The target is a C-CAP/cofactor C-like domain-containing protein from Aphanomyces.

Target sequence: MTVNSMPTLLRSMQARRPPLCVEHVRDQRLELDADETAFGVHLRGVERCDIVCTACRVAQISIEDCADVRVSFVSVVASVEVMRCRGVHLTYAGSCGTITIDGSSHIAMNIPAATVDAVWVVATRVSHLCLRLQKDDDDGILPTTASTSKAGSDSIDASDKPVNARDLVLDVVDNSTITWQNGAFVASPLERHALFTTL

Starting minibinder sequence: SEETNRRVRETRSMLTQVVIYKIMMLNDEAGGDEKEELRLRKIANQVNQEINYGLSKLKFEEAKEFVKKEIKKLN

Here is the predicted structure of the unmutated complex.
């Protein structure tokens, strides 16, 4: 009668509006139709796949026990979660609020500049994390003479890696929040919150 | 320990999913109001940060109670 436990509540909510579950798929490219993903996408045990969410808006994306997966989407209303994964690349074009990464390695994401202020990455027990800002004028500006007149001709290794001052690359991250502040991604420890620290 | 880490991951996933579903239900009721959607997303971010903080301190029951209260406030 009283469904006060959180697992029971969650199960009840999911039964009314189930997400699309993609499980144990390998070596494919999947385009997920907007009609199927309105209430979310759960990937579990997916390996070496490209997953494309075509909906303009998806409720959530959960990626669990996956390896070598690329996920592209437009916008997520609530959150993206990456748990126990190795080799996940996220790319999106619209907006996303929270991206939570836990127990994972080799995670990369392209974050659009237009909404970078809105994203909040939380990382716990993560190794090799890369955040890249998507809006960049180096996308083929060229050149010509104008580019040669720029002072900032780059002396950094010209190996053509798009690893630039706006990217954040971290070898090990634990219990940290990453946000865009003053033109850069800034990683900081999880903040104490008034509720748990008791003002 | 691996047992503790697993408990943290499972609890966080459960709590965040509850928040996500509540936010999505409210977003449906908003009928596409962009300002309301932005407000709801900010609430979700704040609640998720509190969940992550509380669980980083292994405060499992406090995090559960916090989420229960936040869900109730959103009604």
């Amino acid at each position: 009668m009283t469904v006060n436990s959180m697992p029971t509540l969650l199960r009840s909510m999911q039964a009314r509006r189930p997400p699309l579950c993609v499980e144990h798929v390998r070596d494919q490219r999947l385009e997920l139709d907007a009609d199927e993903t309105a209430f979310g996408v759960h990937l579990r045990g997916v390996e070496r796949c490209d997953i494309v969410c075509t909906a303009c808006r998806v409720a959530q994306i959960s990626i669990e026990d996956c390896a070598d997966v690329r996920v592209s989407f437009v916008s997520v209303v609530a959150s993206v979660e990456v748990m126990r994964c190795r080799g996940v690349h996220l790319t999106y074009a619209g907006s996303c609020g929270t991206i939570t990464i836990d127990g994972s390695s080799h995670i990369a994401m392209n974050i659009p500049a237009a909404t970078v202020d809105a994203v909040w990455v939380v990382a716990t027990r993560v190794s090799h994390l890369c955040l890249r800002l998507q809006k960049d004028d180096d996308d083929g500006i060229l050149p010509t003479t104008a580019s040669t007149s720029k002072a900032g001709s780059d002396s950094i290794d010209a190996s053509d890696k798009p690893v630039n001052a706006r990217d954040l690359v971290l070898d090990v991250v634990d219990n940290s929040t990453i946000t865009w502040q003053n033109g850069a991604f800034v990683a900081s420890p999880l903040e104490r919150h008034a509720l748990f620290t008791t003002l | 320990s691996e047992e503790t880490n697993r408990r943290v991951r499972e609890t966080r996933s459960m709590l965040t999913q509850v928040v996500i579903y509540k936010i999505m239900m409210l977003n449906d009721e908003a009928g596409g109001d962009e300002k309301e959607e932005l407000r709801l997303r900010k609430i979700a971010n704040q609640v998720n940060q509190e969940i992550n903080y509380g669980l980083s301190k292994l405060k499992f029951e406090e995090a559960k109670e916090f989420v229960k209260k936040e869900i109730k406030k959103l009604n």

All structures described here are computed, and every effect on binding is a prediction that no experiment has checked.

The first variant carries N45Q in helix 2 of the binder, where the asparagine rests against target G97 and W120 and hydrogen bonds to T98. It scores far above the starting design and becomes the parent, the design on which further swaps are made. The glutamine keeps the packing but hydrogen bonds to the target backbone at G97 and A118. Its extra methylene probably brings the amide within reach of better-placed partners. Binder Q49 also gains a hydrogen bond to target T177.

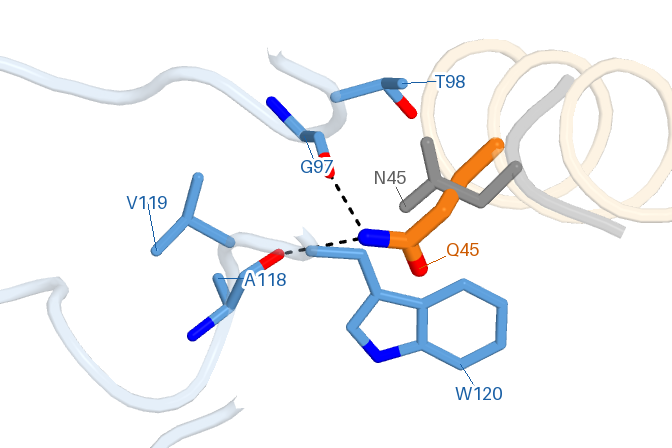
The N45Q swap, with the old side chain in gray, the new one in orange, and target G97, T98, A118, V119 and W120 in blue. Only one of the repeated predictions is pictured each time, with dashes for its possible hydrogen bonds; the discussion ignores those that don't recur across predictions.

In helix 1, K22H replaces a lysine that lies against target M13. The variant comes out far behind in the prediction and is dropped. It yields no reliable bound arrangement, so contacts cannot explain the loss. A short, rigid ring may be a poor substitute for the flexible, helix-favoring lysine.

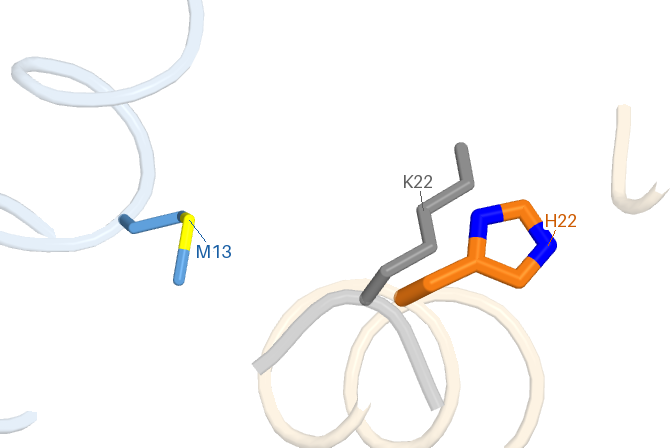
The K22H swap beside target M13.

E37R reverses the charge of a helix 2 glutamate that touches target R57 and V77 and forms a salt bridge with R57. This variant scores far below the parent, which is retained. The binder can no longer be placed on the target with confidence, plausibly because an attraction to R57 has become a repulsion between two arginines.

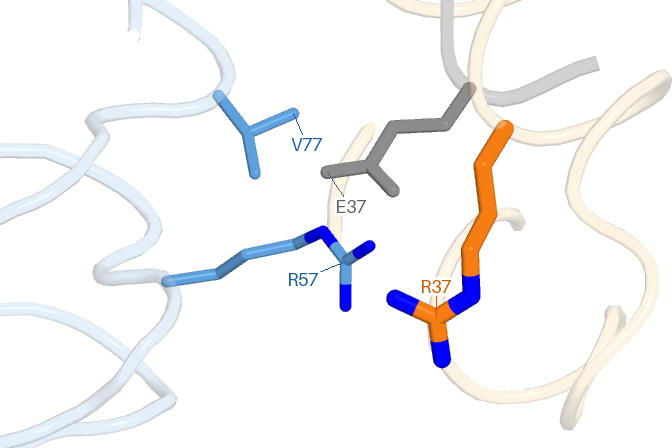
The E37R swap with target R57 and V77.

E50N alters a helix 2 glutamate that hydrogen bonds to the target backbone from H193 to L195 and to the H193 side chain, while also touching F196. The result falls below the parent, so E50 stays. The asparagine lies against target R192 and H193, but of those hydrogen bonds it keeps only the one to the H193 backbone. A shorter, neutral side chain seems less able to hold this loop.

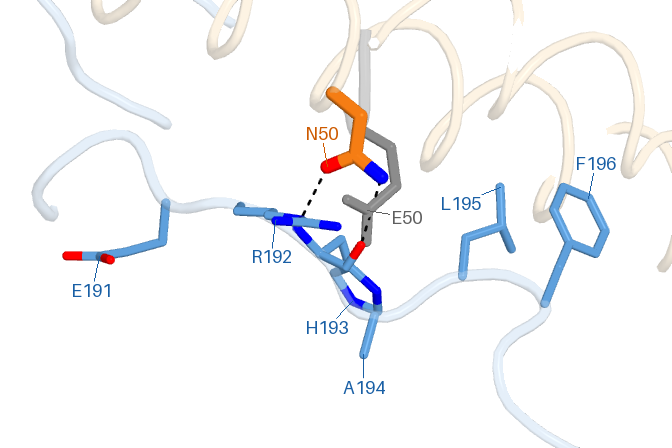
The E50N swap and the target loop from E191 to F196.

R6E reverses the charge of a helix 1 arginine that has no lasting contact with the target. The prediction puts this variant far ahead, and it becomes the parent. The glutamate forms a salt bridge with target R84, while binder R9 gains one with target D102 and binder N5 hydrogen bonds to target R125. An acidic residue likely suits this basic patch better than another positive charge, and may help its neighbors settle.

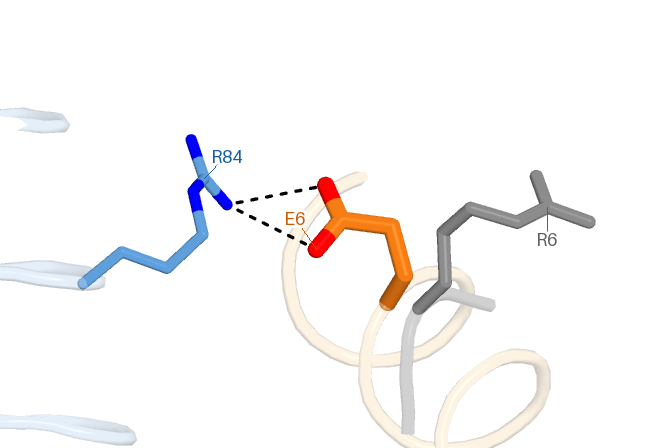
The R6E swap next to target R84.

N27V + D28E changes adjacent residues of helix 1, where N27 has no consistent target partner and D28 forms a salt bridge with target R17. The pair scores above the parent, and both swaps are carried forward. E28 preserves the bridge and also reaches target F39, whereas V27 only grazes target R57 and V77. The added packing could contribute, as could glutamate's greater preference for helices, but neither swap can be credited alone.

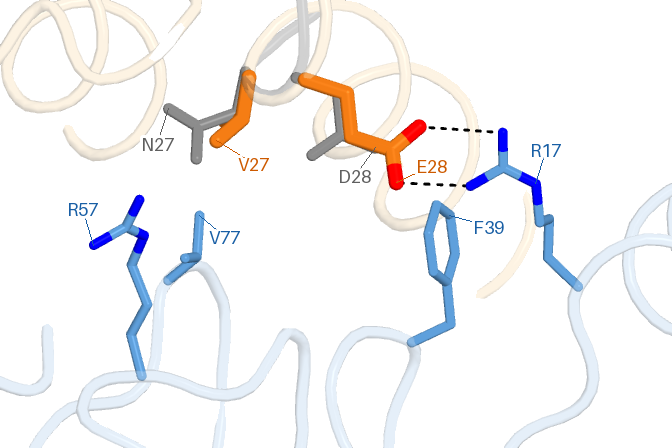
The N27V + D28E swaps with target R17, F39, R57 and V77.

I20A trims a helix 1 isoleucine that sits against target A59, Q60 and A78. It comes out ahead in the prediction and supplies the new parent. The alanine still touches A59 and Q60, and new packing appears along the helix, between binder T16 and target E81, binder M24 and target R57, and binder M25 and target F39. Removing the branched side chain may let the helix lie closer to the target's strands.

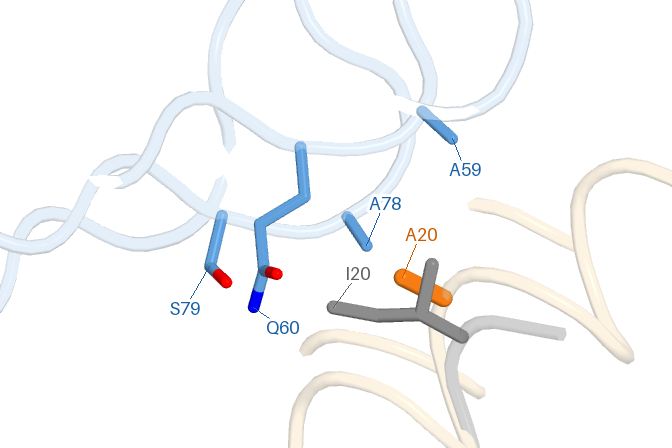
The I20A swap facing target A59, Q60, A78 and S79.

One turn earlier, T16S removes a methyl group from a threonine that hydrogen bonds to target Q60 and E81 and leans on E81. The variant scores about level with the parent and is not adopted. Serine loses the packing but keeps the hydrogen bonds, which suggests that the hydroxyl is the useful part of this side chain.

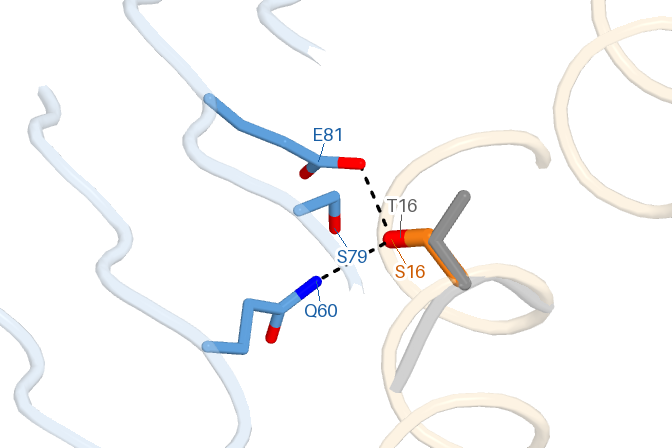
The T16S swap with target Q60, S79 and E81.

V18L enlarges a helix 1 valine nestled against M6, L10 and M13 of the target's N-terminal helix. The prediction hardly moves, and valine stays. Leucine touches target M6, L9 and L10, exchanging one hydrophobic partner for another, so this surface appears to accept either aliphatic residue.

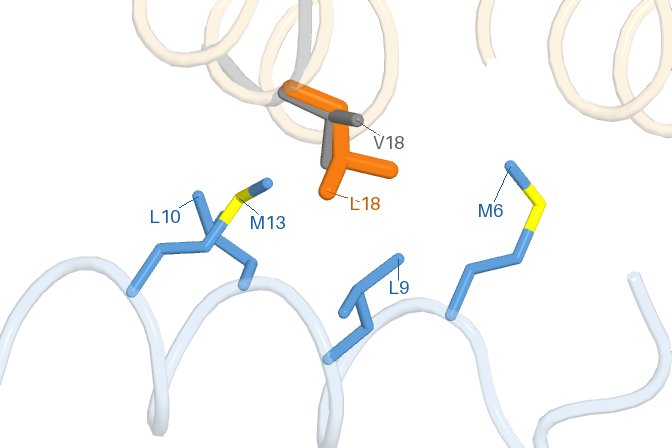
The V18L swap against target M6, L9, L10 and M13.

M25Q + A44V alters a helix 1 methionine that contacts target M13 and F39 and a helix 2 alanine that contacts target A78. Together they score much like the parent, and neither is kept. Q25 merely brushes F39, while V44 remains against A78. Elsewhere, binder Q46 and E50 gain contact with target H193 as some other packing is lost. Both swaps may be harmless, or their effects may cancel.

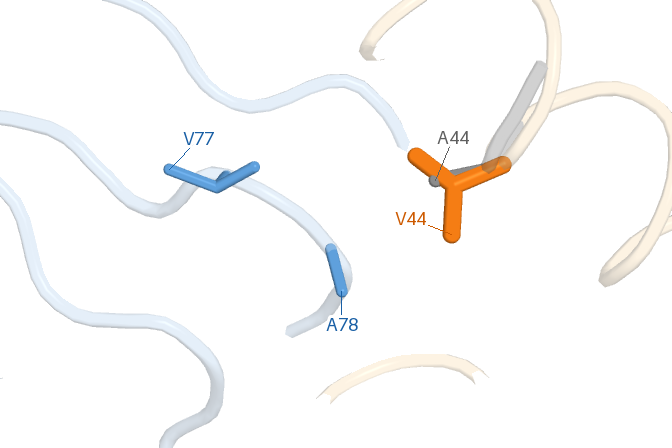
The A44V swap beside target V77 and A78.

E28L places a hydrophobic residue in helix 1 where the glutamate pairs with target R17 and touches F39. The variant comes out roughly even, leaving the parent in place. Leucine retains the F39 contact without the salt bridge. The charge therefore seems dispensable, at least when the side chain can pack against the aromatic ring.

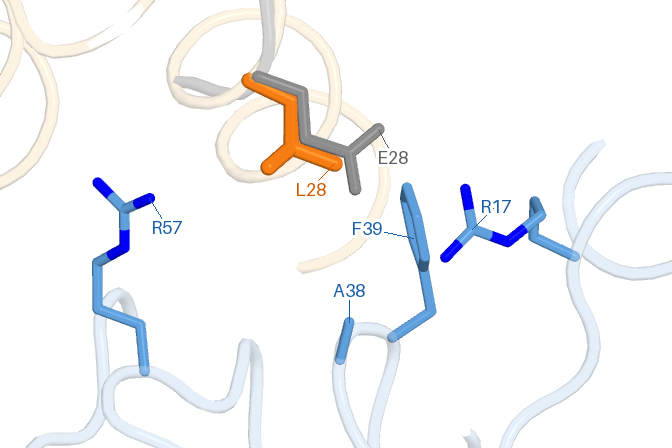
The E28L swap with target R17, A38, F39 and R57.

Y21S removes a helix 1 tyrosine that spreads across target L10, M13, Q14, R17 and F39 and hydrogen bonds to the R17 backbone. It scores neither clearly above nor below the parent, which keeps its tyrosine. Serine touches only M13, while binder Q17, K22 and M24 pick up contacts with target H42, M13 and A38, respectively. These may compensate, although the contacts do not fully explain why so large a ring can be spared.

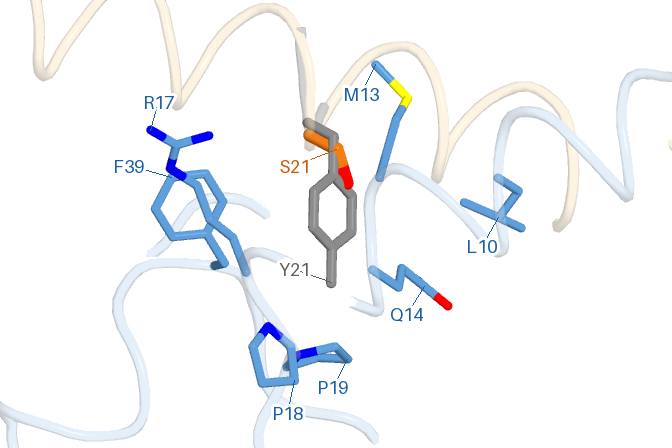
The Y21S swap among target L10, M13, Q14, R17 and F39.

M24I introduces a branched side chain where a helix 1 methionine lies among target F39, R57, A59 and V77. The predicted result is essentially unchanged, and the swap is set aside. Isoleucine keeps these partners except R57, which binder V27 now contacts. Hydrophobic bulk may matter more here than exact shape.

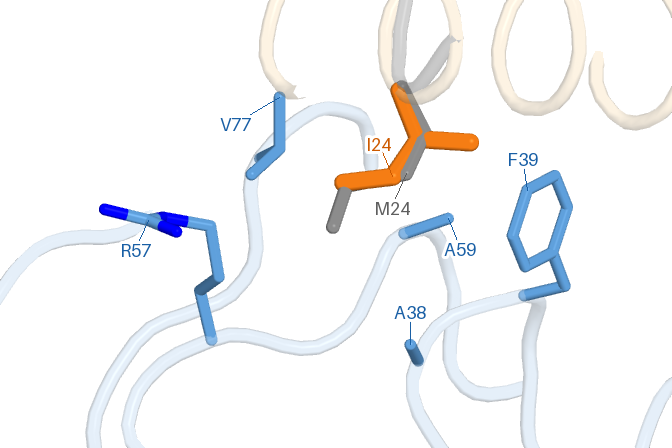
The M24I swap with target A38, F39, R57, A59 and V77.

R41Q neutralizes a helix 2 arginine that touches target V77, hydrogen bonds to S95 and sits near the positive charge of R57. This variant roughly ties with the parent and is not carried forward. Glutamine keeps only the V77 contact, so relief from repulsion may be offset by the lost hydrogen bond.

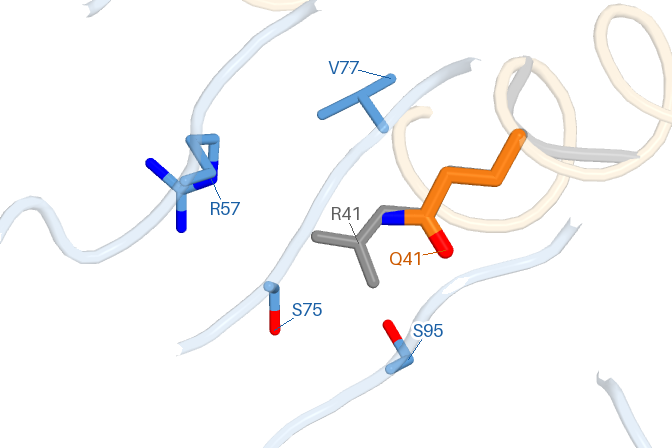
The R41Q swap near target R57, S75, V77 and S95.

R12E + Y21Q changes two helix 1 residues: the arginine that touches target T100 and forms a salt bridge with D102, and the tyrosine that spans target L10, M13, Q14, R17 and F39. The combination comes out about level in the prediction, and the parent stands. E12 now lies near the like charges of target E81 and D102. Q21 contacts target M13, Q14 and F39 and hydrogen bonds to the backbone of R17 and F39. These bonds might offset an electrostatic penalty, or the penalty might be small; the paired swaps leave this unresolved.

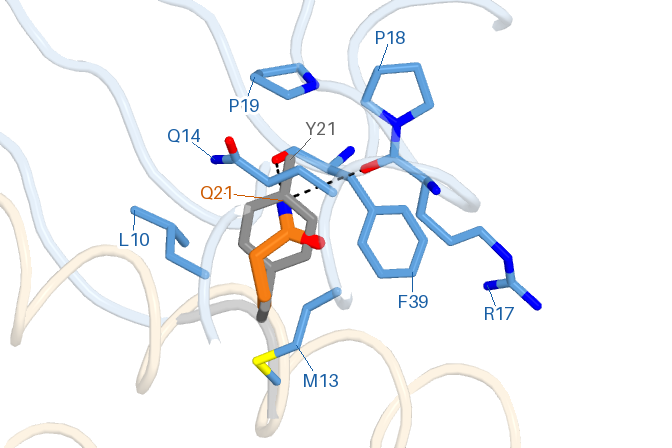
The Y21Q swap among target L10, M13, Q14, R17 and F39.

Q17S shortens a helix 1 glutamine that rests on target L10 and hydrogen bonds to Q14. The variant scores on a par with the parent and does not replace it. Serine still touches L10 and bonds to target Q60 instead, apparently an even trade of polar partners.

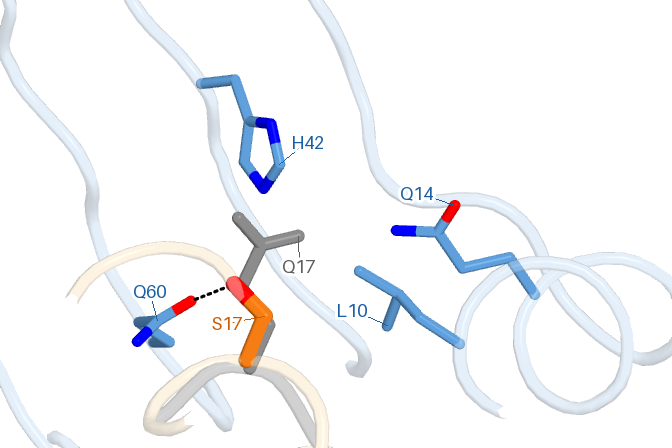
The Q17S swap with target L10, Q14, H42 and Q60.

The best design overall carries R6E + I20A + N27V + D28E + N45Q. It scores far above the starting design, and its interface is predicted with confidence.

Final minibinder sequence: SEETNERVRETRSMLTQVVAYKIMMLVEEAGGDEKEELRLRKIAQQVNQEINYGLSKLKFEEAKEFVKKEIKKLN

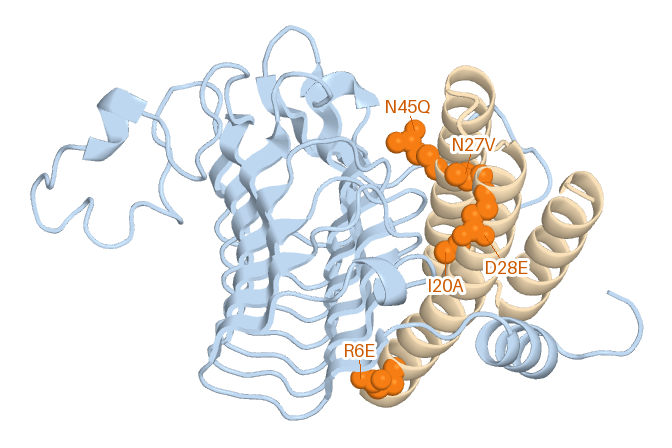
The whole final complex, with the target in pale blue, the binder in pale orange and the side chains that differ from the start as orange spheres.

Against this target, the predictions most strongly favor well-placed polar and acidic side chains. They prefer glutamine at binder position 45, long enough to reach the target backbone at G97 and A118. They also prefer glutamate at binder positions 6 and 37, opposite target R84 and R57, and at position 50, beside the target loop from R192 to F196.

Along helix 1, the modelled interface favors a small residue at position 20, facing target A59 and Q60, and the combination of V27 and E28, although leucine serves about as well at 28. Hydrophobic residues at binder positions 18 and 24 cover the target's N-terminal helix and its patch around F39 and V77, with some freedom of shape, and either threonine or serine supplies the hydroxyl at position 16. Binder positions 17, 21 and 41 tolerate the smaller polar residues tried, so an extensive set of contacts need not mark a residue as essential. The predictions disfavor arginine at binder position 6 or 37, histidine in place of lysine at 22, the bulk of isoleucine at 20, and the short reach of asparagine at 45 or 50.